The binder covers one face of a helix in Rof, a transcriptional antiterminator from Gammaproteobacteria, together with a neighbouring strand and loops. This surface offers an exposed methionine, flanked by acidic side chains, a leucine and accessible backbone groups.

Target sequence: MNDDSYTPIDCGVHDQLELACMRGLAMRLTTESECLTGVPLTTRTSPERAEWLVFQLASGKREIRLDHIRKLEPLDGRQTSEPIVFAPQR

Starting minibinder, 91 residues: SPMEDALSELVLMIVDAYEEKIEEAAKKGVEPDEFELSEKSKALVRKRLRRHLEKYKDKYPIDIEAIIKKELFVIEKMLKEELRHALRELQ

In silico complex, binder last:
């Protein structure tokens, strides 16, 4: 990573994300730059100590760095789980 | 103990996370005794349990891997019971 240092996310949010990966349901992922629909599969830690979500889109797998995620939420208002709100970067 | 109480709560949250998979298994008529978490799910569960237990490794003489093995067995047992319950409700 160039000068964009990874900022670890809140431990409680990380725990919620891991549970979402266990549920394996389609969700809406909102990042700093885009909104994606897919299934959270797992997290990975890169050699640079950054952590990434492996997110299954219809088009293929995408890896998104956790500190770029703003929110991960159910696709509809059905009672499955609460939205996961990541801490704002700034 | 606070560690055991927190671990029990986490186990219940993990079981809850798999409830929809249990409901789908019940609709397919999966035999409870033959139910097993996928290898992917087991890896996720182990990862989450390990992260929890790492907080206590300097406070207690615990064998983290042994506890993970035990708790994964407990989780699968609880999911089998949930499946038995779900099958009865479909009748």

All structures here are computed, and every ranking rests on a prediction of the interface, with nothing measured.

At the start, Ile14 and Tyr18 of the binder's first helix and Leu44, Val45 and Arg48 of its second surround target Met22. Binder Arg48 and Arg51 pair with the acidic side chains, while Lys21 and Lys47 hydrogen-bond to target backbone. Each mutant is made from, and compared with, the best design so far, called the reference.

The p.Arg51Asp mutant, altered in the second helix, ranks far lower. Arginine lies against target His14 and forms a salt bridge with target Glu18; with aspartate, the binder cannot be placed reliably. The swap probably turns attraction to this acidic patch into repulsion.

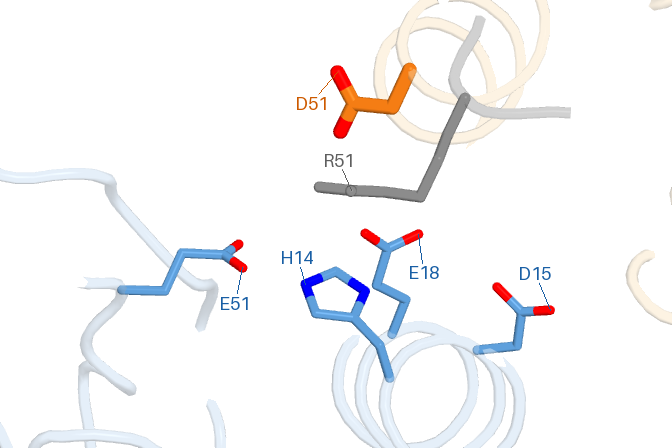
The p.Arg51Asp swap near target His14, Asp15 and Glu18, with the old side chain gray, the new one orange and target residues blue. Here and below, any dashes link polar atoms that lie close in one sampled model; the text counts only contacts that most of the models share.

In the first helix, p.Glu20Phe ranks higher and becomes the reference. Both side chains touch target Leu25, but an aromatic ring plausibly suits that nonpolar partner better than a carboxylate does. Binder Lys40 also gains a hydrogen bond to the backbone of target Leu41.

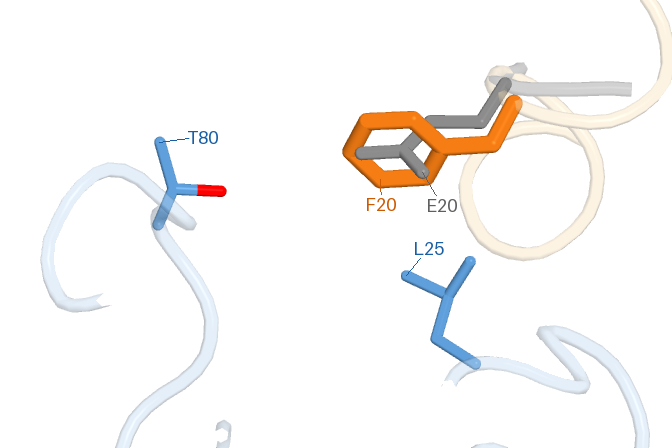
The p.Glu20Phe swap with target Leu25 and Thr80.

With p.Leu44Phe, the design ranks far lower. Phenylalanine keeps leucine's contacts with target Cys21, Met22 and Thr42 and reaches Glu18 too, but binder Lys40 loses its bond to the target backbone. The ring may be too bulky to let the second helix settle as before.

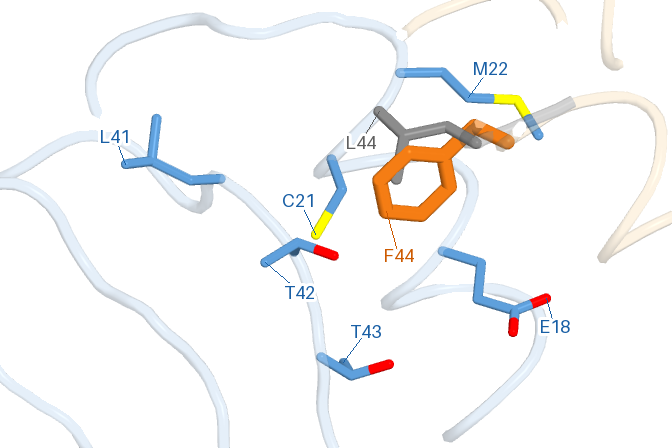
The p.Leu44Phe swap among target Glu18, Cys21, Met22 and Thr42.

The charge reversal p.Lys21Asp ranks much lower than the reference. Lysine donates a hydrogen bond to the backbone of target Met22, and the mutant has no dependable modelled arrangement. Carbonyl oxygens near the end of a helix favor a positive partner, so aspartate is probably repelled.

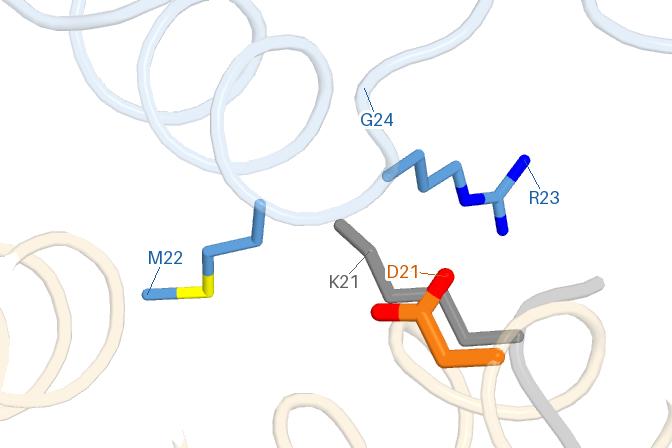
The p.Lys21Asp swap beside target Met22, Arg23 and Gly24.

The p.Arg48His mutant ranks higher and is carried forward as the reference. Histidine still rests against target Asp15, Glu18 and Met22, but trades arginine's salt bridges to those acids for a hydrogen bond to Glu18. New hydrogen bonds also join binder Lys47 to target Thr42 and binder His52 to target Asp15. The shorter side chain may let its neighbours engage, outweighing the lost charge pairing.

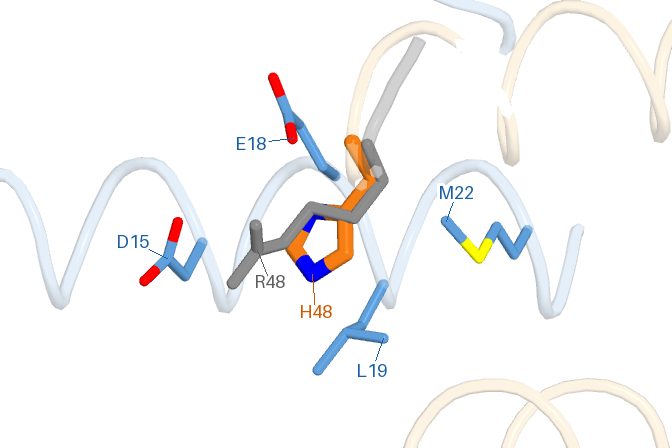
The p.Arg48His swap with target Asp15, Glu18, Leu19 and Met22.

Back in the first helix, p.Ala17Leu ranks far lower. Alanine's methyl group meets target Met22, whereas leucine leaves the binder's placement uncertain. There is probably too little room here for a larger branched group.

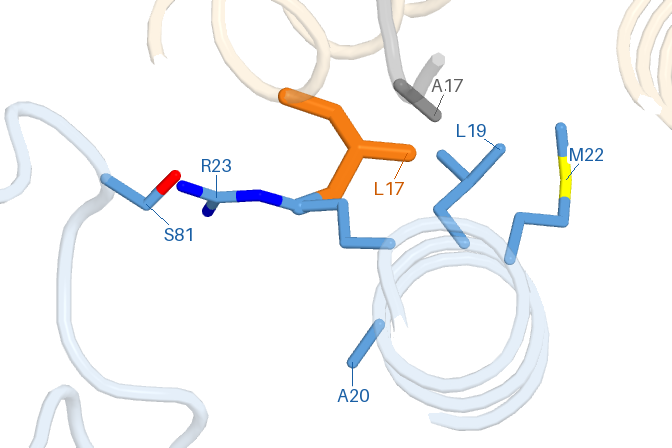
The p.Ala17Leu swap near target Leu19, Met22 and Arg23.

Introducing p.Tyr18Arg sends the design far lower in rank. The tyrosine ring lies against target Met22, and with arginine no convincing complex emerges. Methionine associates well with aromatic rings, for which a flexible, charged chain is likely a poor substitute.

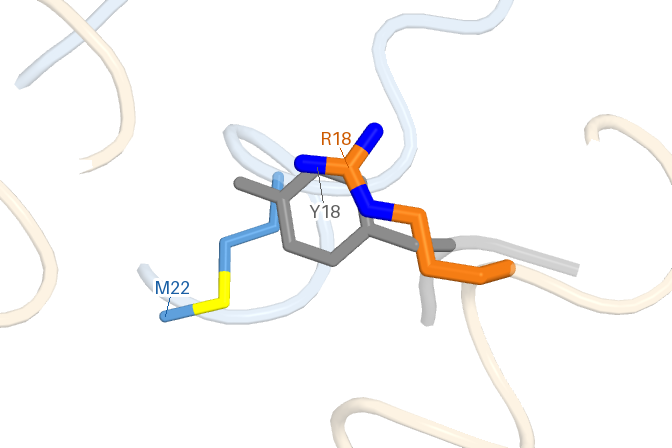
The p.Tyr18Arg mutant superimposed on the earlier design's pose, with target Met22.

The p.Ile14Val mutant ranks about level with the reference and is not kept. Valine still reaches target Met22, although binder His48 no longer packs against target Glu18. A slightly smaller aliphatic group appears sufficient.

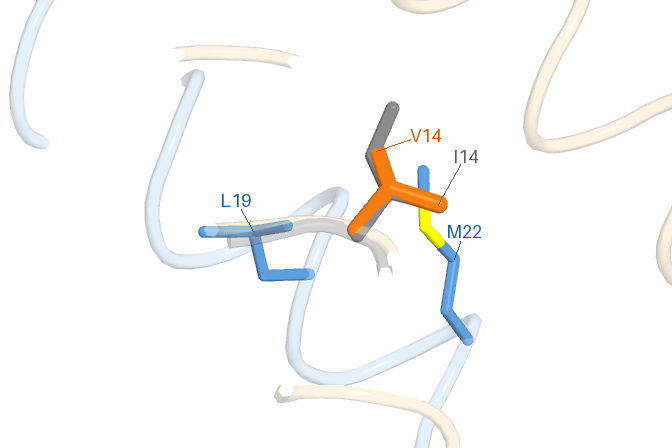
The p.Ile14Val swap beside target Leu19 and Met22.

The swap p.Glu23Ser leaves the rank essentially unchanged, so the reference stands. Neither side chain at this first-helix position keeps a lasting contact with the target. Binder Lys21 loses its hydrogen bond to the backbone of target Arg23, at no evident cost.

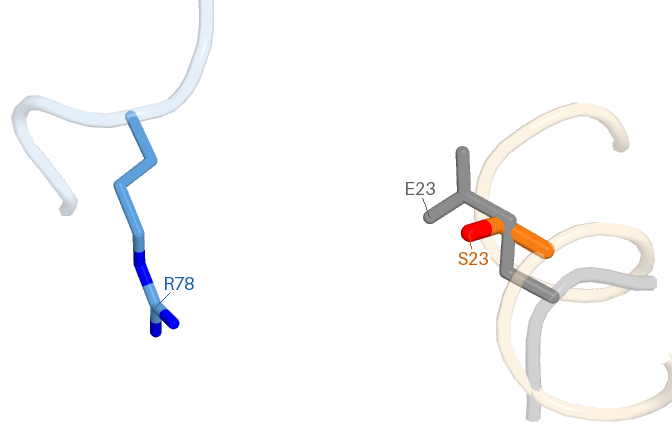
The p.Glu23Ser swap with target Arg78.

For p.Tyr18His, the ranking is much the same, and tyrosine stays. Histidine preserves the contact with target Met22, though the bond from binder Lys21 to target Arg23 again disappears. Set against the arginine mutant, this suggests that a ring matters, even a small polar one.

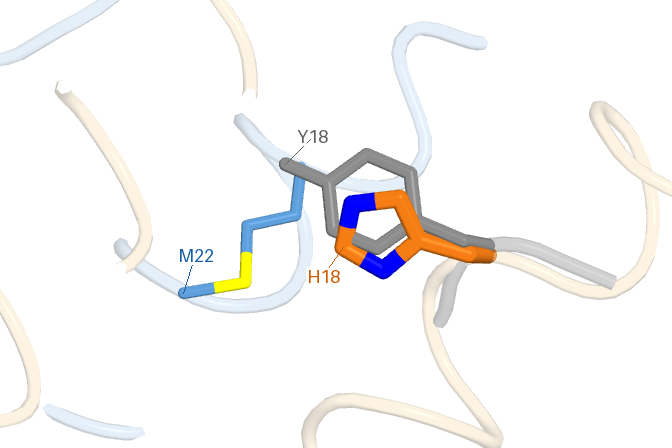
The p.Tyr18His swap next to target Met22.

The p.Phe20Met mutant ranks alongside the reference without replacing it. Phenylalanine by now touches target Leu25 and Arg78, while methionine retains only Leu25. Nonpolar contact with the leucine thus seems to matter more than aromatic character.

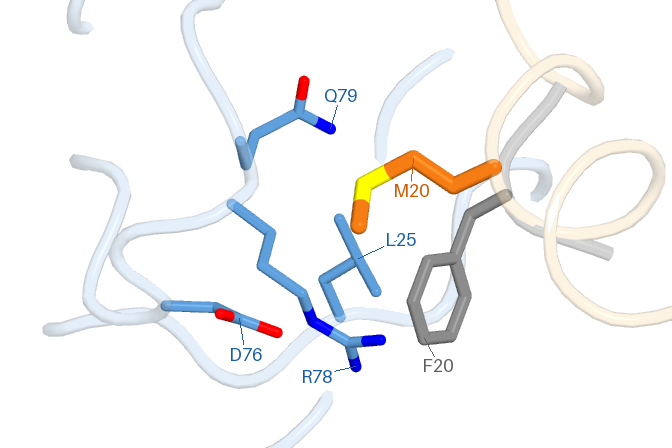
The p.Phe20Met swap near target Leu25 and Arg78.

The truncation p.Arg51Ala ranks lower. It removes the packing and hydrogen bond with target His14 and the salt bridge with target Glu18, and alanine makes no persistent contact in return. The fall is milder than the earlier one with aspartate, consistent with losing an attraction without adding a repulsion.

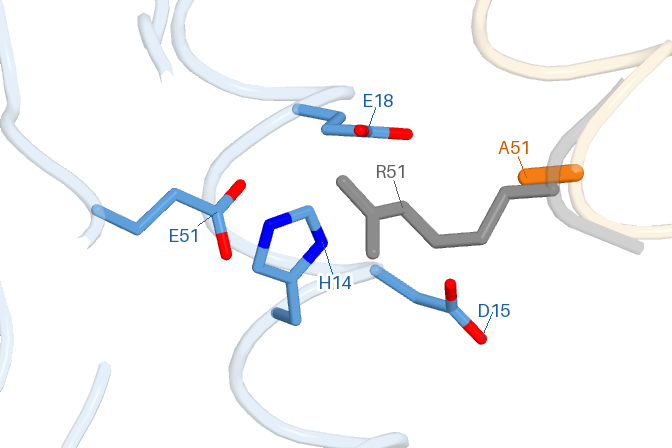
The p.Arg51Ala swap with target His14, Asp15 and Glu18.

At the same position, p.Arg51Lys ranks about even and is not adopted. Lysine maintains the interactions with target His14 and Glu18 and adds a salt bridge to Asp15. Meanwhile, binder Lys21 loses its bond to target Arg23, and binder His48 its packing against target Glu18. Either long, positive side chain appears to serve.

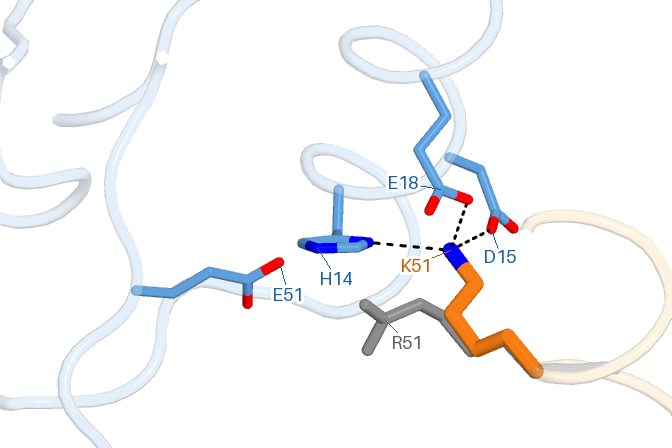
The p.Arg51Lys swap with target His14, Asp15 and Glu18.

With p.Tyr18Phe, the rank holds steady, as does the reference. The ring still meets target Met22, while the bond between binder Lys21 and target Arg23 lapses. Tyrosine's hydroxyl therefore looks dispensable.

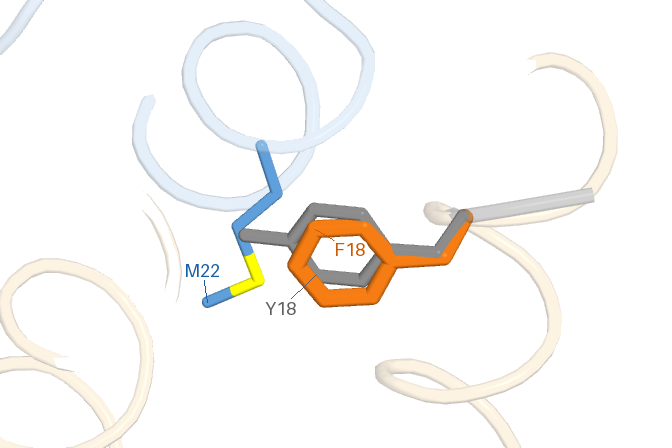
The p.Tyr18Phe swap beside target Met22.

The p.Glu23Asp mutant ranks roughly equal to the reference and is set aside. Like glutamate and serine, aspartate forms no stable contact with the target, which probably explains this position's tolerance.

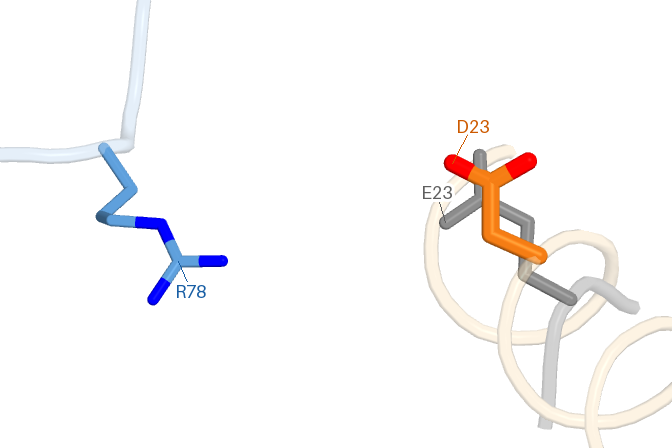
The p.Glu23Asp swap with target Arg78.

In the second helix, p.Val45Phe ranks far lower. Both side chains touch target Met22, and binder Lys21 loses its bond to target Arg23. Neutral mutants lose that bond too, so the contacts do not explain the drop. Crowding around the methionine is one possibility.

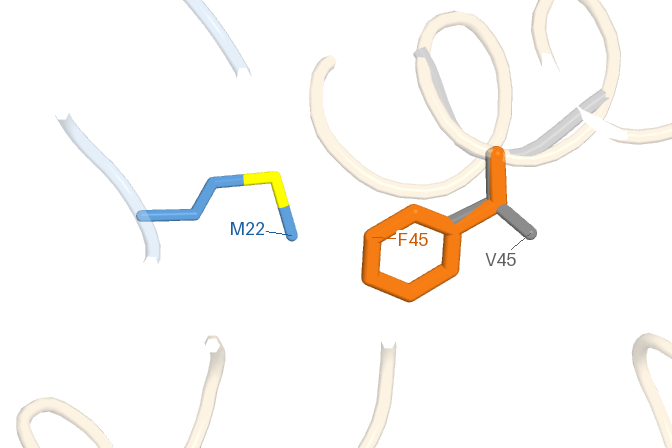
The p.Val45Phe swap near target Met22, with the old binder superimposed on the new pose.

The best design overall is p.Glu20Phe/p.Arg48His, which ranks far higher than the start and has a confidently predicted interface.

Final sequence: SPMEDALSELVLMIVDAYEFKIEEAAKKGVEPDEFELSEKSKALVRKHLRRHLEKYKDKYPIDIEAIIKKELFVIEKMLKEELRHALRELQ

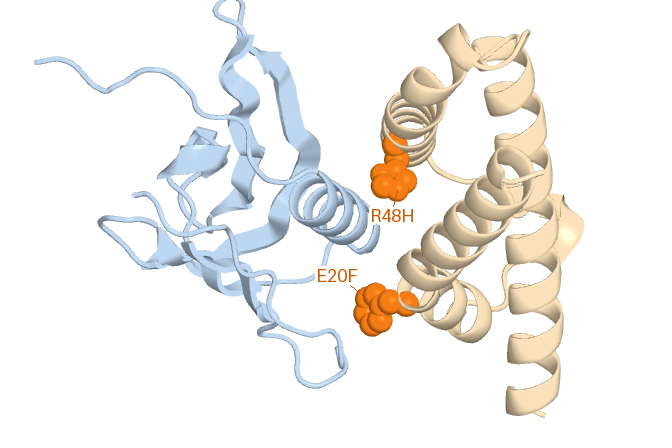
The whole final complex, with the target pale blue, the binder pale orange and binder Phe20 and His48 as orange spheres.

The predictions favor a close-fitting pocket for target Met22, built from binder positions 14, 17, 18, 44, 45 and 48. It takes isoleucine or valine at 14, alanine at 17, an aromatic ring at 18, leucine at 44 and valine at 45. At 48, where the pocket meets target Asp15 and Glu18, histidine is preferred to arginine.

Around this pocket, they favor a nonpolar side chain such as phenylalanine or methionine at binder position 20 for target Leu25, lysine at 21 for the backbone at the end of the target helix, and arginine or lysine at 51 for target His14 and Glu18. Binder Met13, Lys47 and His52 add modelled contacts but are untested, while position 23 accepts the swaps tried. The changes to avoid are extra bulk at 17, 44 or 45, arginine at 18, an acid at 21 or 51, and truncation of 51.